The starting design is an 80-residue helical minibinder directed at a protein-tyrosine-phosphatase from Ahniella.

Target sequence: MTEATGTRSLIFVCTGNICRSPLAKVYADQALQQAGMASQFVTDSVGTHAYHQGQAADPRSVQVAQEFQLDLRPHAARRIQPADFQAEFLLVMDHYNLQNLRRMAPPERLGRVKLLMAFAGQPKLEVPDPYTGALDDFRFSFDLIRQGIDGLIKSLQRLHNAGAFD

Starting binder sequence: SRKKLTKNLLNSYLINFVVQYEFGSPDYDKMLKLFLKKYPELKEAFEASASFMIEGLKTGDDKLLKEFFEIMMEQYRKVS

Computed backbone of the complex, before any changes:
């Protein structure tokens, strides 16, 4: 069914799947809808580790999302699984996430694991882990996340205009 | 034992190559080599059309990028 419909997944990845990647997932959903590409892409988020398996998003991420009218309350953390490497792109927050995923990925899928900020033209920039910080550190990381996702959507829009999803 | 190439799978490879090239991914050459080894019947079409991808990305001309996809899809239809 998925093969016939052409729906593709975008998976956002951080370490614990409670602070950064849940924010990325819900922002990307809204951005895809606003760009008219919600029928071509689904989003999800995962962690490289199972430290928080089944847990809700960090309350500070929930608050930051709410400031942008985004709802993180349905989120439940999960660790990446082998099937997740079938995603169109796996978008990681930092080099620790990148190294973890590159060790796990099938060789033919390595090119699909990308630092999120590469899409903002900042190929080495990381989205900092705000876990030990204050609410403003969460806002800082989310600002970077939004820039990376806006760049991703722009690239996907170009591909859409070129007929890549026809 | 190679995976059967579908229209959707081909487009997924092509999207990835465009994105990897656009952002200077260190994985581009390796992934392209693996792809062309797995689907050698597409090699000539890729080589004939890669300049459209490159020029389209440099100039922002979506028509050139579209030409790249169309040439690759035309070859896919001939060999599938």
């Amino acid at each position: 069914m998925t093969e016939a419909t052409g729906t593709r997944s975008l998976i956002f990845v951080c370490t614990g799947n409670i602070c950064r990647s849940p924010l990325a997932k819900v922002y990307a959903d809204q951005a895809l809808q606003q760009a008219g590409m919600a029928s071509q892409f689904v989003t999800d988020s995962v962690g490289t580790h199972a430290y928080h398996q089944g847990q809700a998003a960090d309350p500070r991420s929930v608050q930051v999302a709410q400031e942008f009218q985004l709802d993180l309350r349905p989120h439940a953390a999960r660790r990446i699984q082998p099937a997740d490497f079938q995603a169109e792109f796996l978008l990681v927050m930092d080099h620790y996430n990148l190294q973890n995923l590159r060790r796990m990925a099938p060789p033919e899928r390595l090119g699909r694991v990308k630092l999120l900020m590469a899409f903002a033209g900042q190929p080495k920039l990381e989205v900092p882990d705000p876990y030990t910080g204050a609410l403003d550190d969460f806002r800082f990381s989310f600002d970077l996340i939004r820039q990376g996702i806006d760049g991703l959507i722009k690239s996907l829009q170009r591909l859409h205009n070129a007929g890549a999803f026809d | 034992s190679r995976k059967k190439l579908t229209k959707n799978l081909l487009n997924s490879y092509l999207i990835n190559f465009v994105v990897q090239y656009e952002f200077g991914s260190p994985d581009y050459d390796k992934m392209l080599k693996l792809f062309l080894k797995k689907y050698p019947e597409l090699k000539e079409a890729f080589e004939a059309s890669a300049s459209f991808m490159i020029e389209g990305l440099k100039t922002g001309d979506d028509k050139l990028l579209k030409e790249f996809f169309e040439i690759m899809m035309e070859q896919y239809r001939k060999v599938s």

All structures and binding changes described here are computed by a model, not measured.

Binder helix 1 supplies much of the interface. Its I15, V18, V19 and F23 cover a nonpolar target surface that includes F89, F119 and L159, while its S12 hydrogen-bonds to target E88 and R112. Helix 2 reaches target R102, E108 and G111, and helix 4 rests against target L159, A162 and A164. Binder E22 and D62 both form salt bridges with target R158.

## Round 1: F23M

Binder F23, which lies against target A118 and F119, becomes methionine. Predicted affinity is essentially unchanged, and the starting design remains the parent sequence. M23 keeps the A118 contact and trades target F119 for K114, suggesting that the aromatic ring is dispensable.

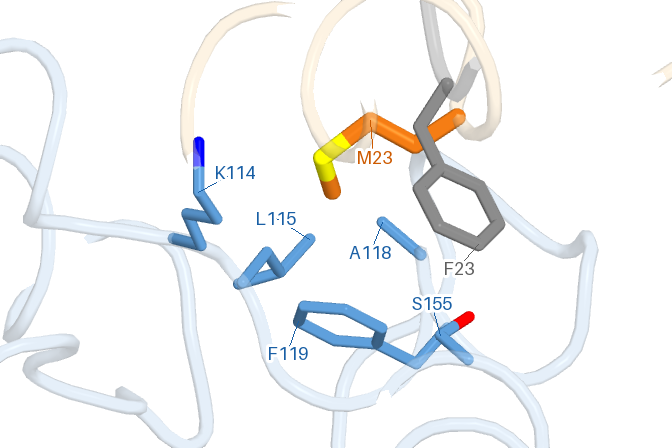
F23M is shown with the old side chain in gray, the new one in orange, and target residues including K114, A118 and F119 in blue. Each close-up shows one of several predicted models, with close polar atoms joined by dashes; the text counts only contacts that most of the models share.

## Round 2: E22G

Glycine replaces binder E22, the helix 1 partner of target R158. Predicted affinity decreases, so E22 stays. G22 makes no stable target contact, although binder D62 gains one with target N161. The lost salt bridge and glycine's poor helix propensity may both contribute.

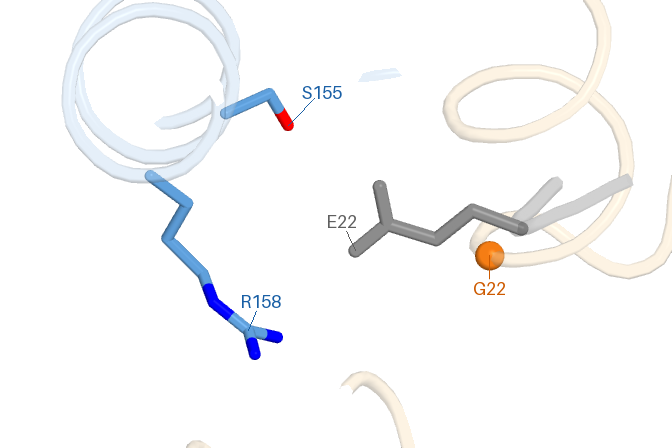
E22G is shown beside target S155 and R158.

## Round 3: L34E

Binder L34, in helix 2 and without a persistent target contact, becomes glutamate. The substitution leaves predicted affinity about level and is not kept. E34 is likewise unengaged, which probably explains the result. New contacts elsewhere, from binder I15 to target R8 and binder E22 to target S155, bring no evident benefit.

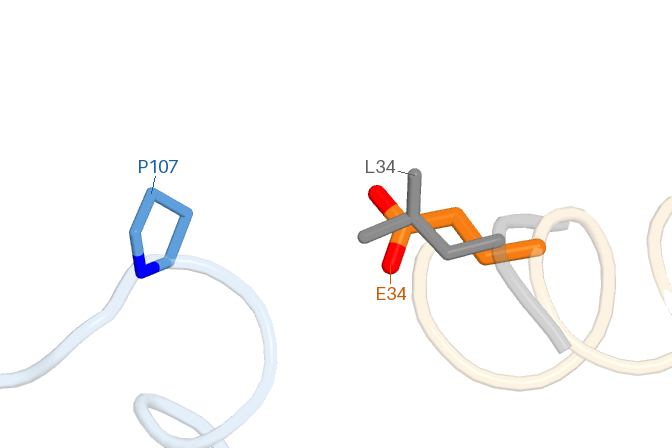
L34E is shown with target P107.

## Round 4: M31Q

In helix 2, binder M31 rests on target loop residue E108 and nearby G111, and is changed to glutamine. Predicted affinity increases greatly, and M31Q enters the parent sequence. Q31 still touches E108 and hydrogen-bonds to the backbone of target P107, while binder V19 loses contact with target K114. An amide likely suits this loop because it can donate a hydrogen bond to a backbone carbonyl, which methionine cannot.

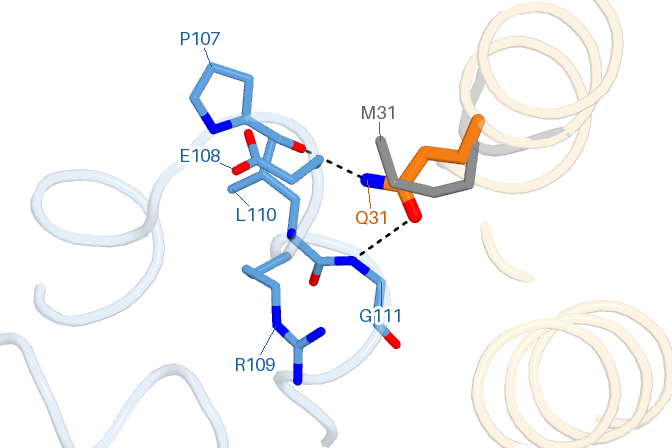
M31Q is shown alongside target P107 through G111.

## Round 5: N16Q

Binder N16, lying against target R112 from helix 1, is lengthened to glutamine. The result is an increase in predicted affinity, and N16Q joins M31Q in the parent sequence. Q16 hydrogen-bonds to both the backbone and side chain of target E88 and contacts target F89 and R112. The extra methylene plausibly brings the amide within reach of E88. Elsewhere, binder N8 gains a backbone hydrogen bond to target R8, binder V19 regains target K114, and binder S12 loses its backbone bond to target R112.

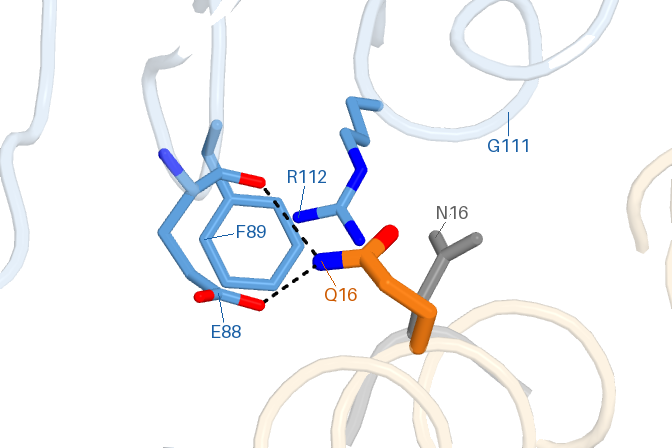
N16Q is shown among target E88, F89, G111 and R112.

## Round 6: Q16W

Tryptophan replaces the new binder Q16, which bonds to target E88 and touches F89 and R112. Predicted affinity decreases sharply, and glutamine is retained. W16 contacts target F89, G111 and R112 and bonds to the G111 backbone, but the E88 bonds disappear. Binder I15 also loses target F89, so the bulky ring may disturb neighboring packing as well.

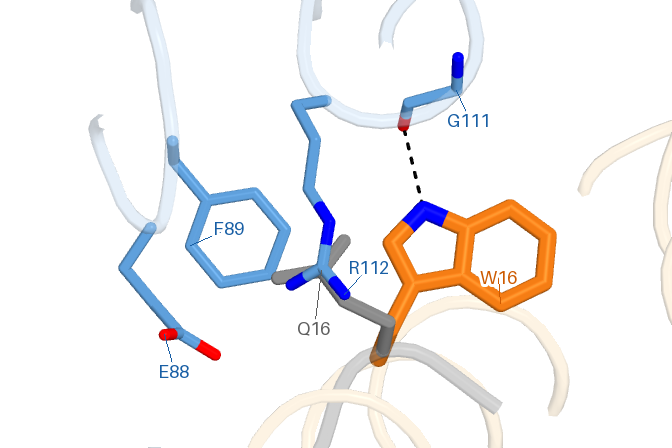
Q16W is shown with target E88, F89, G111 and R112.

## Round 7: I15L

Binder I15, nestled among target R8, F89, A164 and F165, becomes leucine. There is little change in predicted affinity, and the parent sequence stands. L15 contacts target E88, F89 and F165, suggesting that the site accepts another aliphatic side chain of the same size.

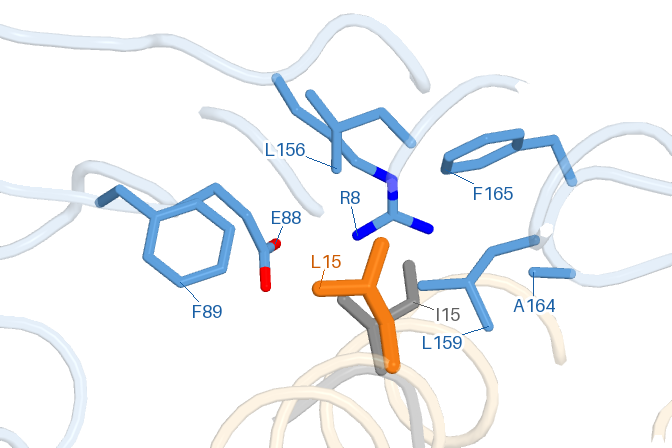
I15L is shown with target residues including E88, F89 and F165.

## Round 8: F69Y

This substitution adds a hydroxyl to binder F69, which meets target L159, A162 and A164 from helix 4. Predicted affinity decreases, and F69 is kept. Y69 holds only the A164 contact. The hydroxyl probably fits poorly against this nonpolar patch and displaces the ring.

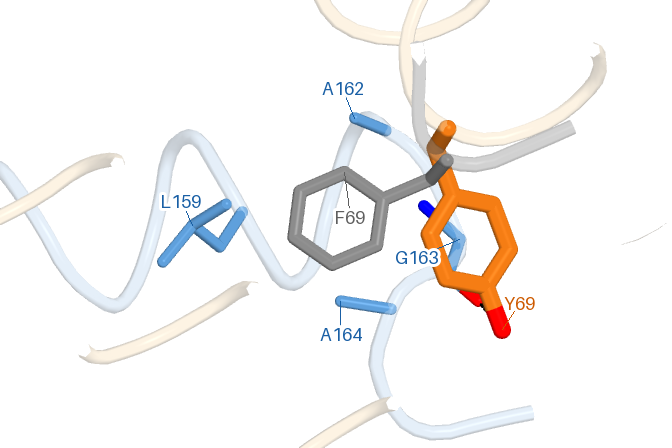
F69Y is shown next to target L159, A162, G163 and A164.

## Round 9: I15D

Aspartate takes the place of binder I15 against target R8, F89, A164 and F165. A large decrease in predicted affinity follows, and the substitution is dropped. The model cannot place this variant reliably, so its contacts are unknown. Burying a charge among mostly hydrophobic residues is a likely cause.

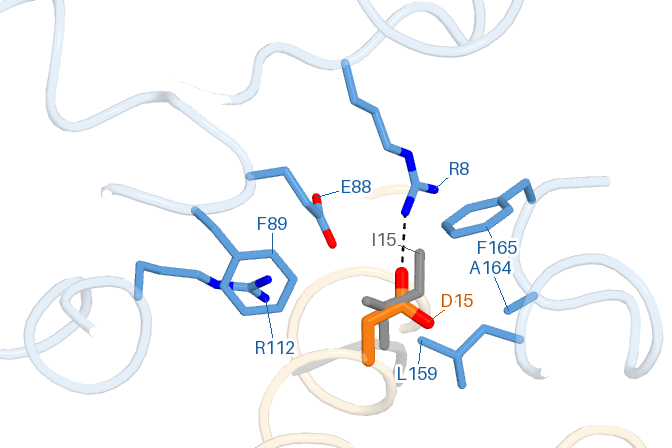
I15D is shown with target residues including R8, F89 and F165.

## Round 10: N8D

Binder N8, whose backbone in helix 1 hydrogen-bonds to target R8, becomes aspartate. Predicted affinity holds roughly steady, and N8 remains. D8 makes the same bond, which presumably depends little on the side chain.

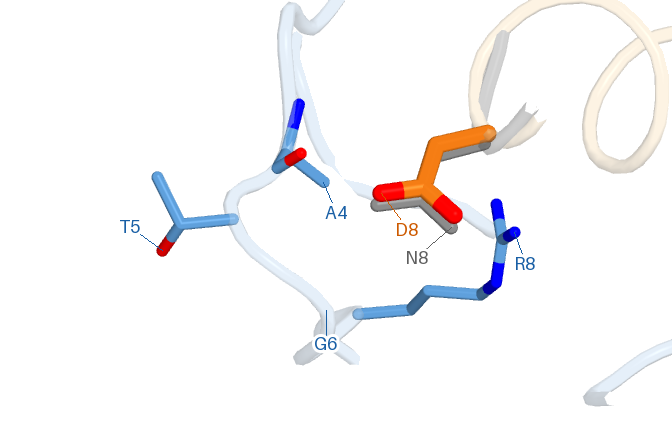
N8D is shown near target A4, T5, G6 and R8.

## Round 11: D62N

Asparagine replaces binder D62, which forms a salt bridge from helix 4 to target R158. With predicted affinity about the same, the parent sequence is unchanged. N62 hydrogen-bonds to the R158 backbone instead, which may offset the lost charge pair.

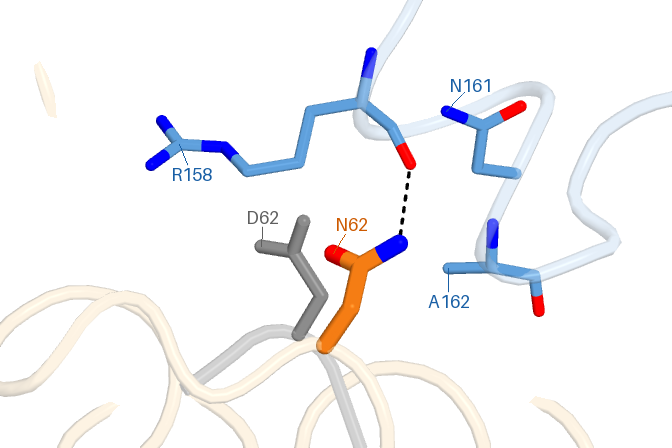
D62N is shown beside target R158, N161 and A162.

## Round 12: I15Y

Binder I15, in contact with target R8, F89, A164 and F165, is changed to tyrosine. Predicted affinity decreases steeply, so isoleucine stays. No dependable binding geometry emerges. Given that leucine is tolerated and aspartate is not, tyrosine may be too large, too polar or both.

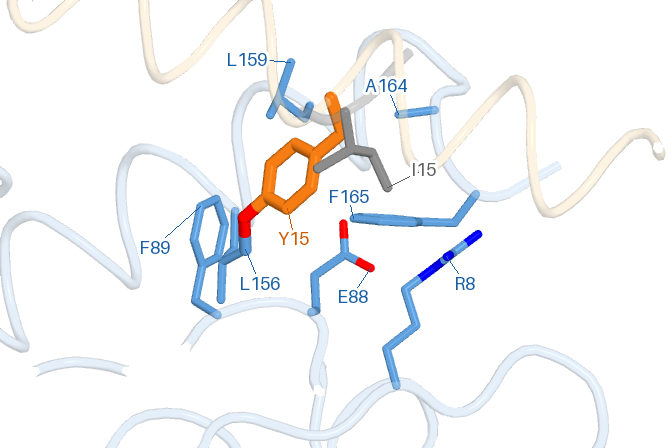
I15Y is shown with target residues including F89, L159 and F165.

## Round 13: G24S

Binder G24, a loop residue that only grazes target K114, becomes serine. Predicted affinity hardly moves, and glycine is retained. S24 has no lasting target contact, consistent with a peripheral position. Binder N11 loses a hydrogen bond to the target A164 backbone at no apparent cost.

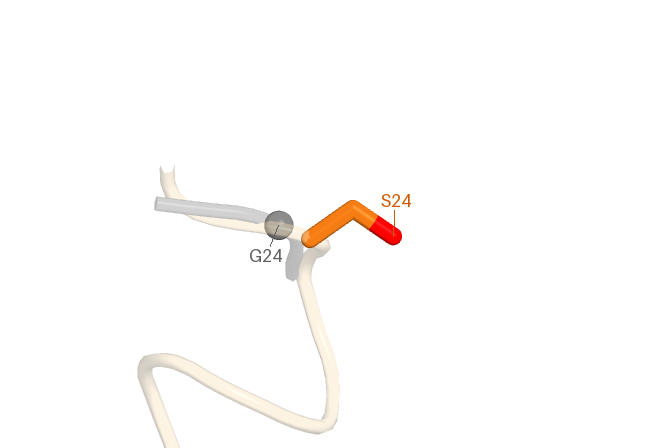
G24S is shown with no target residue near enough to draw.

## Round 14: Q20M

Methionine replaces binder Q20, which leans on target G111 from helix 1. The model predicts similar affinity, and Q20 stays. M20 also touches G111, so this contact seems not to require an amide.

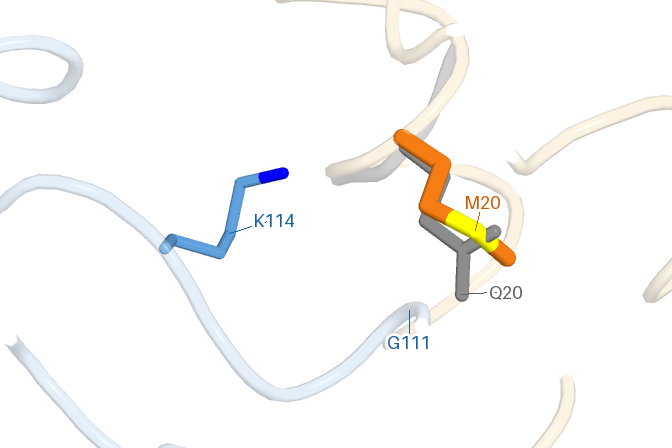
Q20M is shown with target G111 and K114.

## Round 15: K7L

Binder K7, early in helix 1 and only brushing target D166 in the parent sequence, becomes leucine. This decreases predicted affinity and is not carried forward. L7 does not engage the target, and binder G56 loses its backbone hydrogen bond to target R158, although a few contacts form elsewhere. Lost attraction to the target's acidic end may matter, but so faint a contact does not fully explain the result.

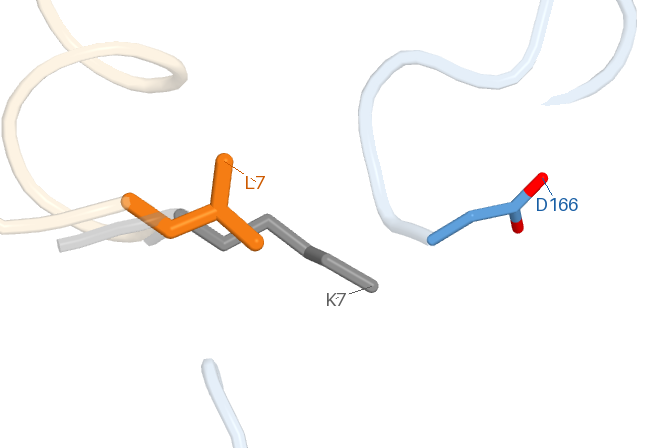
K7L is shown near target D166.

## Round 16: F23Q

Binder F23, now against target A118, F119 and S155, is changed to glutamine. Predicted affinity increases, and the parent sequence takes on F23Q alongside N16Q and M31Q. Q23 keeps the A118 contact and hydrogen-bonds to target K114. Methionine, tested on the starting design, merely touches K114 without benefit, which points to the hydrogen bond as the likely gain.

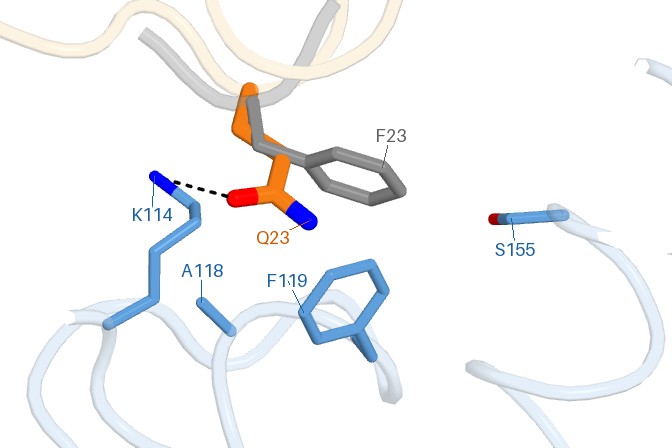
F23Q is shown among target K114, A118, F119 and S155.

## Round 17: V19Q

Glutamine replaces binder V19, which sits against target F89, K114 and F119. Predicted affinity decreases substantially, and valine is kept. Q19 contacts target F89, F119 and L159 and hydrogen-bonds to S155, but binder Q16 loses its bonds to target E88, as does binder N8 to target R8. The longer, polar side chain probably is costly to bury and shifts helix 1.

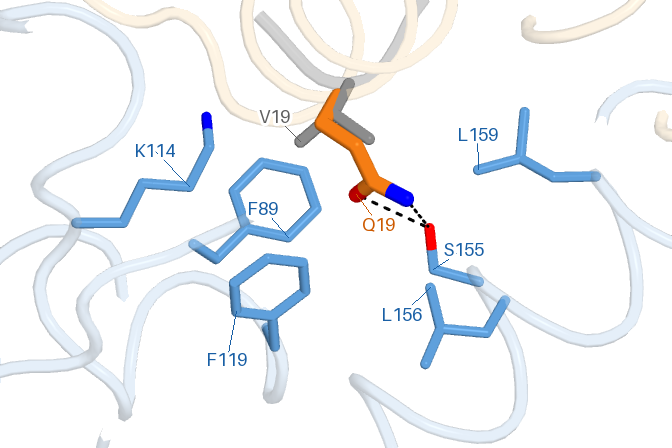
V19Q is shown with target residues including F89, F119, S155 and L159.

## The final design and the target's preferences

The best design carries N16Q, F23Q and M31Q. Its predicted affinity is far above that of the starting design, and its interface is modelled with confidence.

Final binder sequence: SRKKLTKNLLNSYLIQFVVQYEQGSPDYDKQLKLFLKKYPELKEAFEASASFMIEGLKTGDDKLLKEFFEIMMEQYRKVS

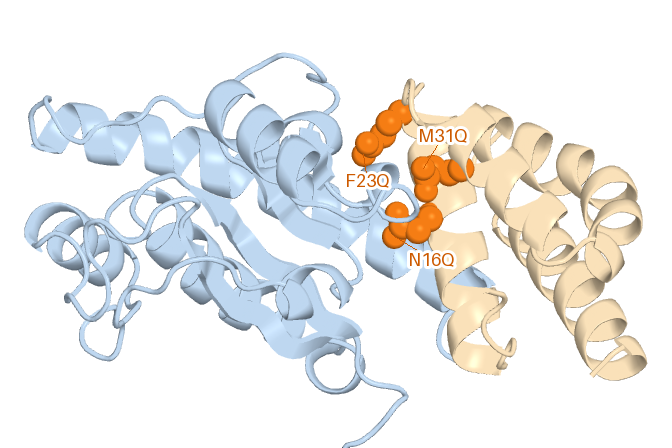
The final complex is shown with the target in pale blue, the binder in pale orange, and side chains that differ from the start as orange spheres.

The predictions favor a hydrophobic center on the target surface around F89, F119, L159 and F165. On the binder, this means isoleucine or leucine at 15, a compact valine at 19 and phenylalanine at 69. Around that center they favor glutamine at binder positions 16, 23 and 31, hydrogen-bonding to target E88, K114 and the P107 backbone, respectively. They also favor keeping binder E22 opposite target R158 and binder K7 near target D166. Binder positions 8, 20, 24, 34 and 62 each tolerate the one alternative tried.

The changes to avoid, by these predictions, are polar or charged groups in the hydrophobic center, large aromatic rings at binder positions 15 and 16, glycine at 22 and leucine at 7.